Side-chain swaps in a nanobody against a phage tail assembly protein

The target is a phage tail assembly protein from an unclassified member of the Opitutaceae, and the sequence used here may be one domain of it. The site of interest is mostly helical and runs into a loop at the C-terminus. The binder is a nanobody (VHH) of 126 residues.

Target sequence: MTTIKLKHPFKKADGTECSEVTIRRPLVRDLRIMHNSGGTDFDKEARLAGNLAELSPEDIDRMDGADFLEVSKAAAGFISPRATT

Starting nanobody: QVQLVESGGGLVQAGGSLRLSCAASGNTGLVLDAGWYRQTPGSQRELVATINAVFRYAAGNTNYVDSVKGRFTISGDNAKNTVYLQMSSLKPEDTAVYYCNLVVLNVDVDTVDDYWGQGTQVTVSS

A model of the two together, with the target as the first chain:
């Protein structure tokens, strides 16, 4: 798991303040959901990142864009090339 | 069945540029990662560059071996099912057979498999 401190805390859809996001490692199930989902490539990426961070689509829409990209960067780190194995 | 075909290799003078292409066909799975590797005779295949196919908009979605940073750029075009390696400021030590690689989640059997191309020769003369 990886925790990201947000530079721009925001209010989630449920009204609670979010100042940090914890991202779990993706399971095959998470990747299958993304693969089978509709929308643009960005929509699919955001949905995956949200599932890993336990943020709803509405929560994601309220995030600062730069903070979202840092969350996505951390999530991307879990899906590394096989060069280390 | 996934097939990868590399192209764009050849003979080039030191300081020159080449663009390698890797065209994929037959893929029905989710591409997790794509990359370029290189190999010289008697050595193991070396990672050159990778690009995250799942988080294409993420910062740091690419990774490079130190010896090519600032000279090589990996990119992808999902519409064409193609991965590229732009090579600039080429050096004789870049001489190798270059292979592209896709890491694919095969949704039918929930396995992650590697697919490799046949390779393209890059030769950099001084």
């Amino acid at each position: 798991m990886t925790t990201i401190k947000l530079k721009h805390p925001f209010k989630k859809a449920d009204g609670t303040e979010c100042s940090e996001v914890t991202i779990r490692r993706p399971l095959v199930r998470d990747l299958r959901i993304m693969h089978n989902s509709g929308g643009t490539d960005f929509d699919k990426e955001a949905r995956l990142a949200g599932n890993l961070a336990e943020l709803s689509p509405e929560d994601i829409d309220r995030m600062d864009g730069a903070d979202f990209l840092e969350v996505s960067k951390a999530a991307a780190g879990f899906i590394s090339p096989r060069a280390t194995t | 069945q996934v097939q990868l075909v590399e192209s764009g290799g050849g003979l080039v003078q030191a300081g020159g540029s080449l663009r390698l292409s890797c065209a994929a066909s037959g893929n029905t799975g989710l591409v997790l990662d794509a990359g370029w590797y290189r190999q010289t005779p008697g050595s193991q295949r070396e990672l050159v560059a990778t690009i995250n196919a799942v988080f294409r908009y993420a910062a740091g979605n690419t990774n490079y071996v130190d010896s090519v940073k600032g000279r090589f750029t990996i990119s992808g075009d999902n519409a064409k099912n193609t991965v590229y390696l732009q090579m600039s400021s080429l050096k004789p030590e870049d001489t190798a057979v270059y292979y592209c690689n896709l890491v694919v989640l095969n949704v039918d059997v929930d396995t992650v498999d590697d697919y490799w191309g046949q390779g393209t020769q890059v030769t950099v003369s001084s």

Residues are numbered sequentially along each chain, with no antibody numbering scheme. The target's site includes a helical stretch from Val28 to His35, another from Asp41 to Ala49, and the region from Ser72 to Thr85. All structures and outcomes here come from evaluating computer-generated interfaces, and none is measured. Each step is compared with the baseline, the best design up to that point. The starting nanobody has no reliably placed pose on the target.

Step 1 is D110E in CDR3, where Asp110 has no assignable contacts. The swap is predicted to be tolerated, with no real gain. A longer acidic side chain leaves the pose unresolved, and the baseline stays.

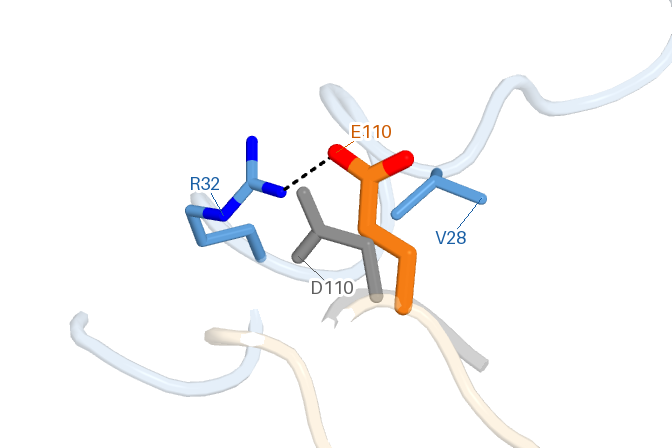
D110E is shown with target Val28 and Arg32, with the old side chain gray, the new one orange and target residues blue, as in all the close-ups. Here and below, any dashes link polar atoms that lie close in one sampled model; some don't hold up in repeat predictions, and the text doesn't count them.

Step 2 combines L105M and D114N in CDR3, neither old residue having a known partner. Predicted affinity barely moves. A more flexible hydrophobe and the removal of a negative charge together yield no dependable pose, and both are dropped.

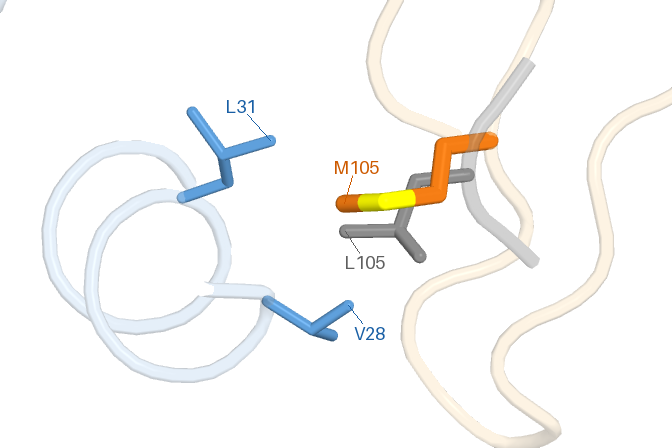
L105M is shown with target Val28 and Leu31.

Step 3 is L30W in CDR1, where the leucine's contacts are likewise undefined. The predicted effect is neutral. A large aromatic ring here does not settle the nanobody on the target, so Leu30 stays.

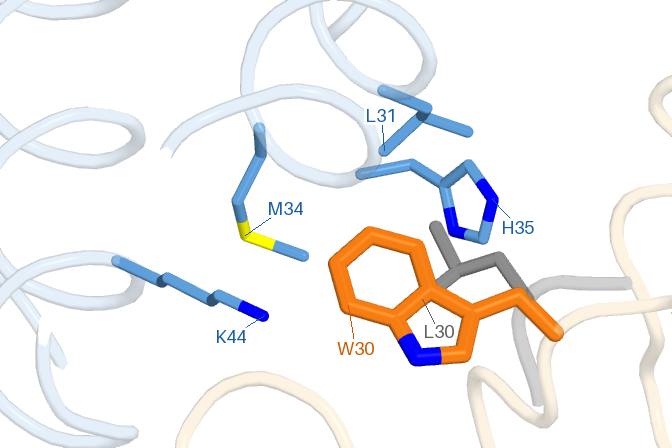
L30W is shown with target Leu31, Met34, His35 and Lys44.

Step 4 tests D114N alone, still with no contacts to assign to Asp114. The variant is expected to bind about as well as the start. Its placement remains uncertain, and the swap is not kept.

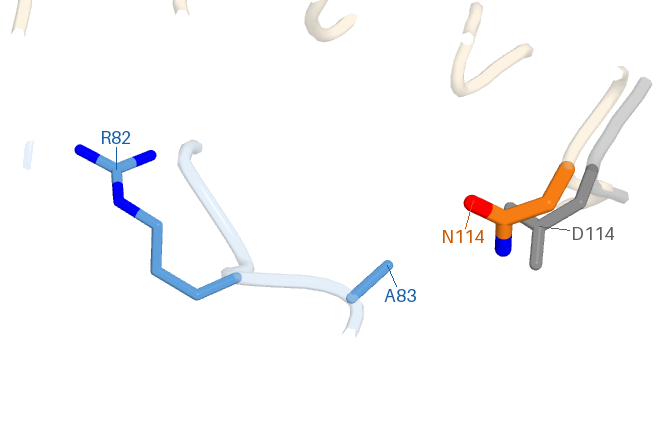
D114N is shown with target Arg82 and Ala83.

Step 5 pairs A58I in CDR2 with V103R in CDR3, both small residues without established partners. The pair is predicted to be advantageous and becomes the baseline. A credible pose now appears. Ile58 lies against target Phe42, Glu45, Ala46 and Ser72, and its backbone hydrogen-bonds to Glu45, while Arg103 hydrogen-bonds to the backbone of target Ile79. Added nonpolar surface and a long hydrogen-bond donor could both help fix the orientation, but neither swap is tested alone.

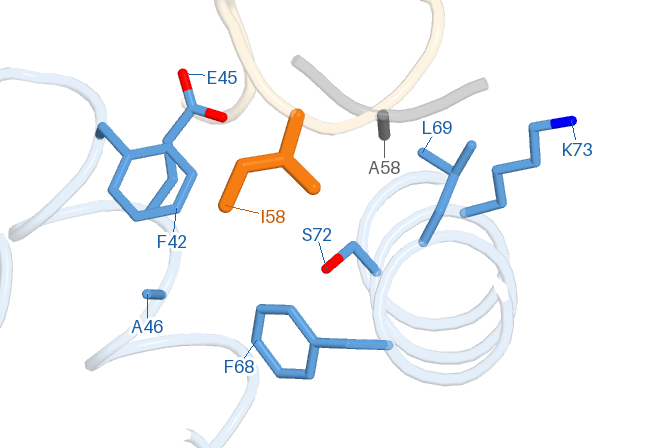
A58I is shown with target residues including Phe42, Glu45, Ala46 and Ser72.

Step 6 makes F55L and I58V in CDR2. Phe55 sits among target Glu45, Leu48, Ala75, Ala76 and Ile79, and Ile58 has the contacts just described. Predicted affinity falls sharply, and the baseline stands. The model can no longer place the nanobody reliably. Both swaps shrink a hydrophobic side chain, so lost packing is a likely cause, though their shares cannot be separated.

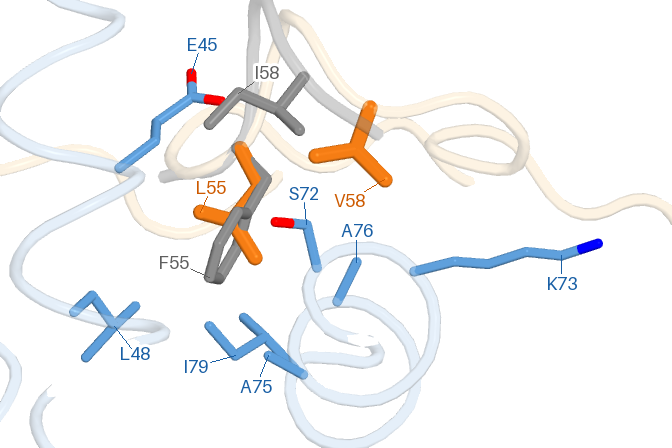
F55L and I58V are shown with target residues including Glu45, Leu48, Ser72, Ala76 and Ile79.

Step 7 is L32P in CDR1, where Leu32 only grazes target Leu31 and Ile79. This is predicted to be severely damaging and is rejected. The pose dissolves, which such light contacts hardly explain. Proline restricts the backbone and lacks an amide hydrogen, so it may distort the loop.

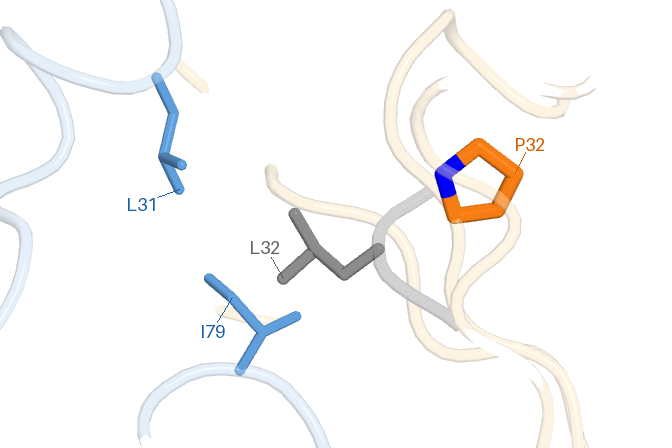
L32P, laid onto the earlier design's pose, is shown with target Leu31 and Ile79.

Step 8 combines N52G and F55Y in CDR2. Asn52 hydrogen-bonds to target Ser80 and the backbone of Ala76 and rests on Ile79, while Phe55 occupies its largely nonpolar pocket. The variant is expected to be a much weaker binder and is discarded. No trustworthy pose remains. Glycine gives up the side-chain hydrogen bonds, and tyrosine brings a hydroxyl that the pocket may not accommodate; either could be responsible.

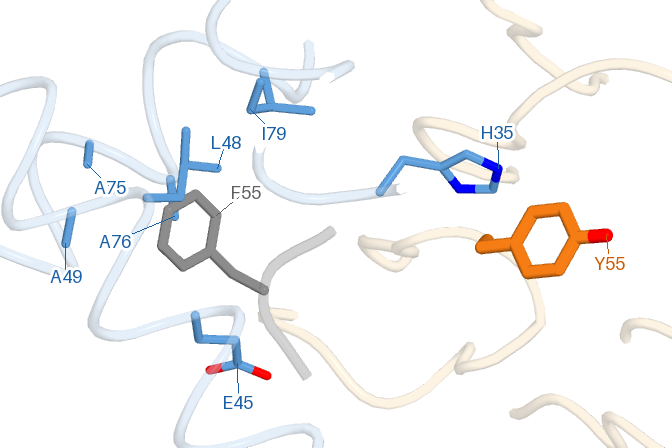
F55Y, laid onto the earlier design's pose, is shown with target residues including Glu45, Leu48, Ala49, Ala75 and Ile79.

Step 9 makes F55G, at the same pocket, and A59L, where the alanine touches target Ser72 and Lys73. The predicted effect is strongly negative, so neither is kept. Again the placement becomes uncertain. Glycine would leave the pocket empty, and leucine may crowd a spot that suits alanine.

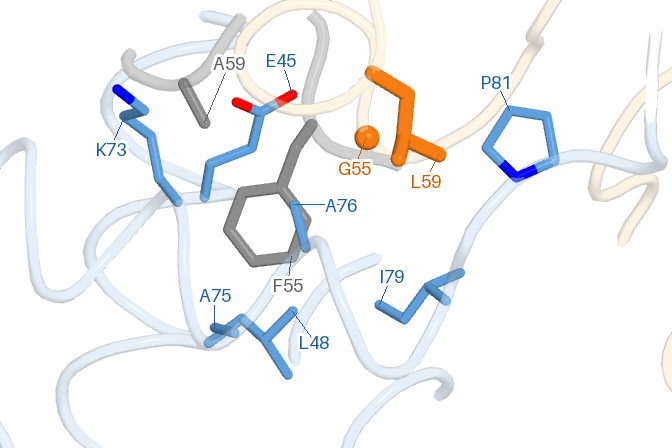
F55G and A59L are shown with target residues including Leu48, Lys73, Ala75, Ala76 and Ile79.

Step 10 pairs T50I in CDR2 with V107L in CDR3. Thr50 rests on target Pro81, and Val107 just brushes Arg32. Predicted affinity rises, and both swaps enter the baseline. Leu107 lies along target Arg32 and His35 and makes a backbone hydrogen bond to Arg32, whereas Ile50 meets Pro81 only lightly. Elsewhere, binder Leu30, Leu32 and Asn52 gain packing against target Met34, Ile79 and Ser80, respectively, and Ile58 loses its hold on Glu45. Leucine's longer reach may draw the nanobody toward the helix bearing Arg32, although this step cannot divide the credit.

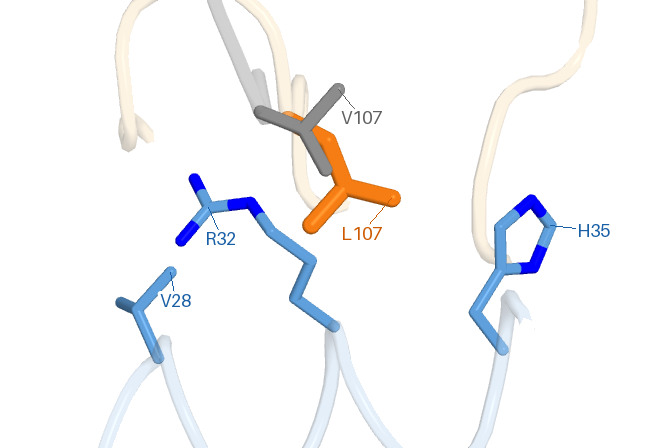
V107L is shown with target Val28, Arg32 and His35.

Step 11 combines L30Q and I58L. Leu30 contacts target Leu31 and Met34, and Ile58 now contacts Ser72 and Lys73. The pair is predicted to be tolerated but brings no gain, and the baseline holds. Gln30 touches Met34 and His35 and hydrogen-bonds to the histidine. Leu58 turns to Phe42, Glu45 and Leu69, regaining the backbone bond to Glu45, while binder Asn63 loses contact with target Arg82. The variant seems to trade one set of contacts for a comparable one.

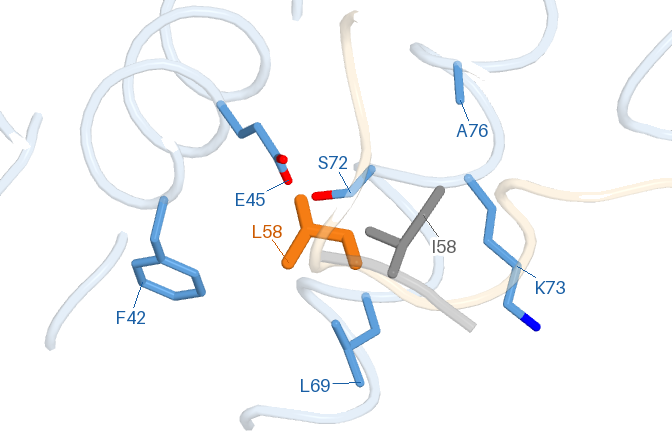
I58L is shown with target residues including Phe42, Glu45, Leu69, Ser72 and Lys73.

Step 12 makes D33M in CDR1 and Y57F in CDR2. Asp33 touches and hydrogen-bonds to target Ser80. Tyr57 lies on target Asp41 and Phe42, with a backbone hydrogen bond to Glu45. A weaker binder is expected, and the pair is dropped. Met33 rests on Pro81 with no bond to Ser80, and Phe57 keeps the packing but loses the bond to Glu45. Binder Leu32 and Asn63 also slip off target Ile79 and Arg82. The missing hydrogen bonds may account for the decline, but neither swap is isolated.

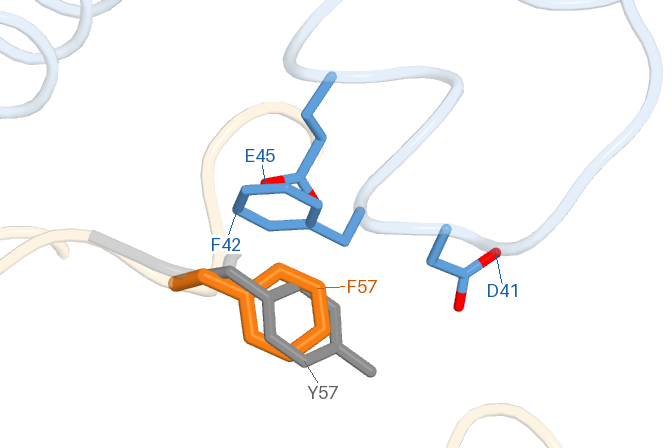
Y57F is shown with target Asp41, Phe42 and Glu45.

Step 13 is Y57D alone, replacing the ring that lies on target Asp41 and Phe42. Predicted affinity is essentially unchanged, so Tyr57 stays. Asp57 retains the backbone bond to Glu45 and adds a hydrogen bond to the backbone of Phe42, but it also puts a negative charge near Glu45. The new bond may offset the repulsion and lost packing. An aromatic ring appears dispensable here.

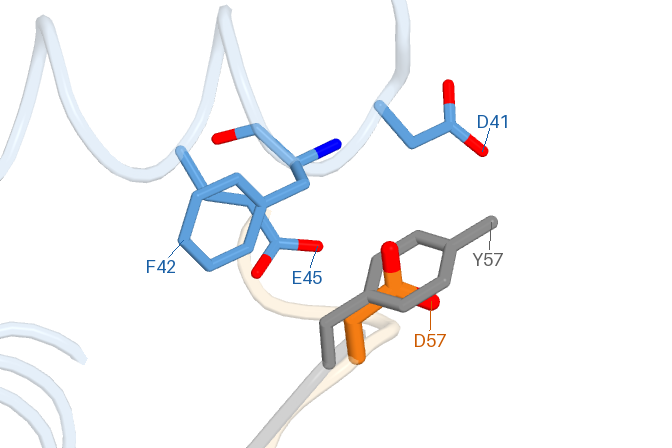
Y57D is shown with target Asp41, Phe42 and Glu45.

Step 14 is the reversal L107V, at the leucine that packs against target Arg32 and His35 and hydrogen-bonds through its backbone to Arg32. The predicted effect is negative, and Leu107 is retained. Valine scarcely reaches either residue, and the hydrogen bond is gone. Binder Ile50 gains packing on target Pro81, but Leu32, Asn52 and Asn63 lose packing on Ile79, Ser80 and Arg82. This single swap shows that leucine contributes in its own right, probably because its extra length seats CDR3 against the helix.

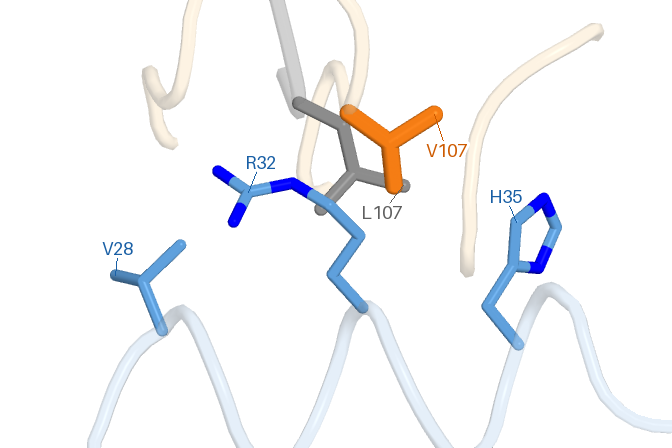
L107V is shown with target Val28, Arg32 and His35.

Step 15 is G35S in CDR1, where the glycine has no persistent contact with the target. The swap is predicted to be advantageous and joins the baseline. Ser35 has no steady partner either, but the nearby framework engages the target's tail. Binder Tyr37 hydrogen-bonds to target Arg82, Gly60 forms a backbone-to-backbone bond with Thr85, and Asn63 shifts its packing from Arg82 to Thr85. The benefit is presumably indirect, perhaps because serine steadies the strand that carries Tyr37.

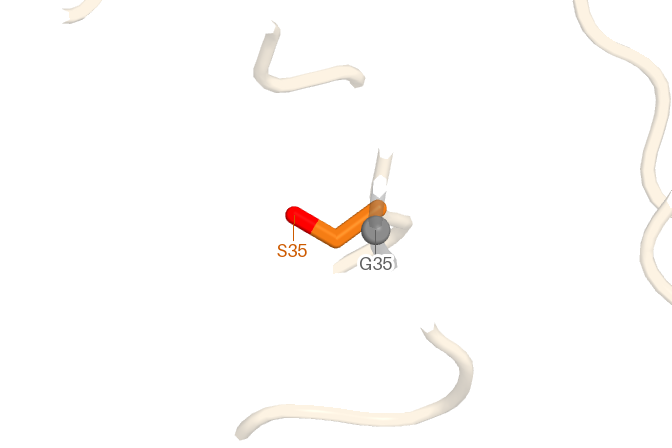
G35S is shown, with no target residue close enough to be drawn.

Step 16 is A53M in CDR2, another position without a lasting target contact. The variant is expected to be a stronger binder and becomes the baseline. Met53 also stays clear of the target, so the contacts do not explain the gain. It might support the loop between Asn52 and Phe55 from within the nanobody.

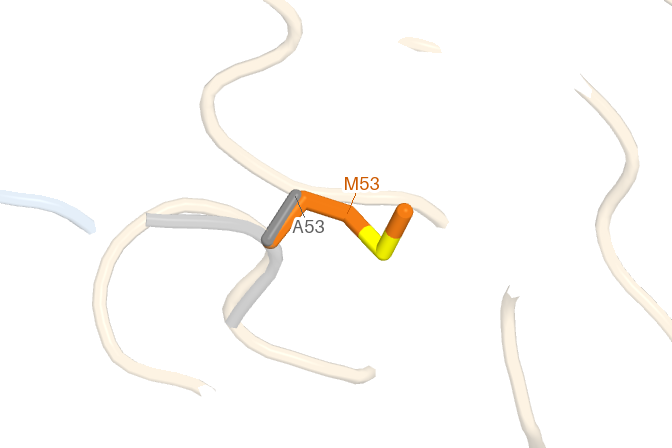
A53M is shown, with no target residue near enough to appear.

Step 17 is F55V alone. Phe55 now spans target Glu45, Leu48, Ala49, Ala75, Ala76 and Ile79. Predicted affinity falls steeply, and the phenylalanine stays. Val55 reaches only Ala76. The pocket's small alanines leave room for a large ring, and a short hydrophobe apparently cannot fill it. This agrees with the earlier paired swaps at this position and shows that losing Phe55 is enough for a large predicted loss.

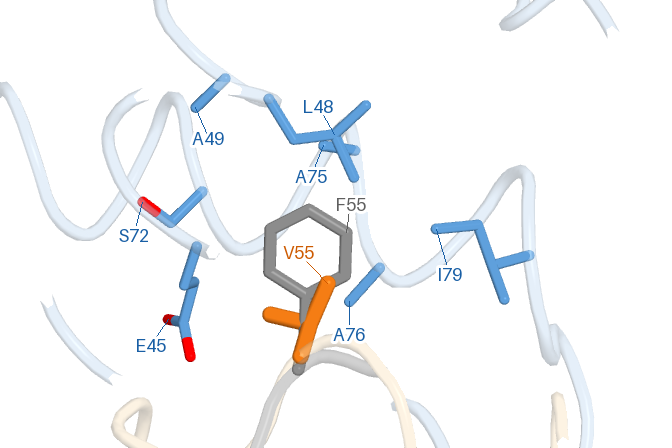
F55V is shown with target residues including Leu48, Ala49, Ala75, Ala76 and Ile79.

Step 18 combines I50T and Y57I. Ile50 now lies against target Arg82 and Ala83, while Tyr57 contacts Asp41, Phe42 and Glu45 and keeps its backbone bond to Glu45. The pair is predicted to be highly damaging and is rejected. Ile57 preserves the tyrosine's contacts, but Thr50 only skims Arg82. Binder Leu32 and Asn52 lose packing on target Ile79 and Ser80, and Asn63 loses a hydrogen bond to the Arg82 backbone. New salt bridges, from binder Asp33 to target Arg82 and binder Arg56 to target Asp41, do not compensate, nor does a hydrogen bond from Ser35 to Arg82. The contacts cast suspicion on position 50, though a cost from the β-branched isoleucine at 57 cannot be excluded.

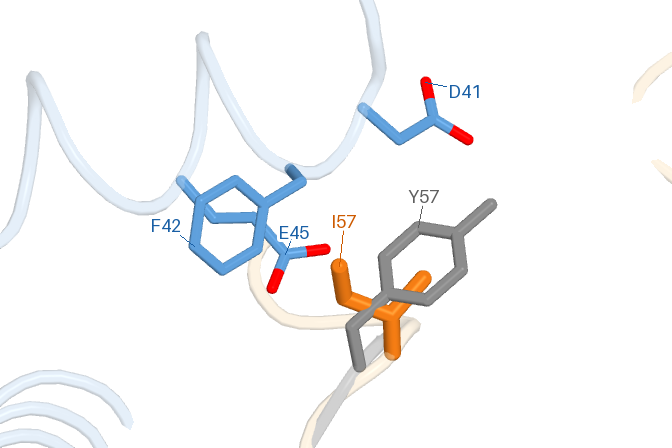
Y57I is shown with target Asp41, Phe42 and Glu45.

The best design overall is the baseline from step 16, carrying G35S, T50I, A53M, A58I, V103R and V107L. It is expected to be a much stronger binder than the start, and its interface is modelled with confidence.

Final nanobody: QVQLVESGGGLVQAGGSLRLSCAASGNTGLVLDASWYRQTPGSQRELVAIINMVFRYIAGNTNYVDSVKGRFTISGDNAKNTVYLQMSSLKPEDTAVYYCNLRVLNLDVDTVDDYWGQGTQVTVSS

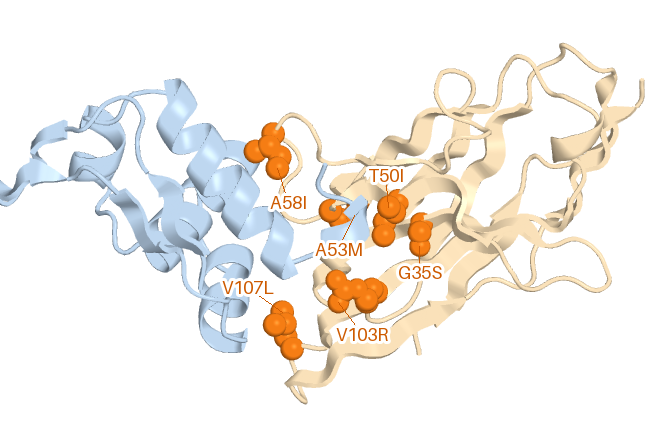
The whole final complex is shown with the target pale blue, the binder pale orange and the side chains that differ from the start as orange spheres.

Against this target, the predictions favor a hydrophobic center ringed by hydrogen bonds, many involving backbone atoms. Binder Phe55 fills the pocket around target Leu48, Ala49, Ala75, Ala76 and Ile79, and every variant that replaces it fares much worse. Beside it, the backbones of binder residues 56 and 57 bond to target Glu45. Position 57 accepts tyrosine or aspartate, and position 58 appears to suit isoleucine or leucine.

On the target's Val28 to His35 helix, the predictions prefer leucine to valine at binder position 107, supported in the model by packing from Leu30 and Leu105 and a salt bridge from Asp110 to target Arg32. Along target Ala76 to Ser80, the favored design offers hydrogen bonds from Asn52, Arg103 and Asp33. It holds the target's tail with Ile50 and the framework residues Tyr37, Gly60, Thr62 and Asn63. The individual worth of most of these is untested. Ser35 and Met53 are each favored without steady target contact.

The predictions argue against shrinking Phe55 or Leu107 and against proline at 32. Less certainly, because the swaps come in pairs, they discourage tyrosine at 55, threonine at 50 and removing the polar side chains at 33 and 52.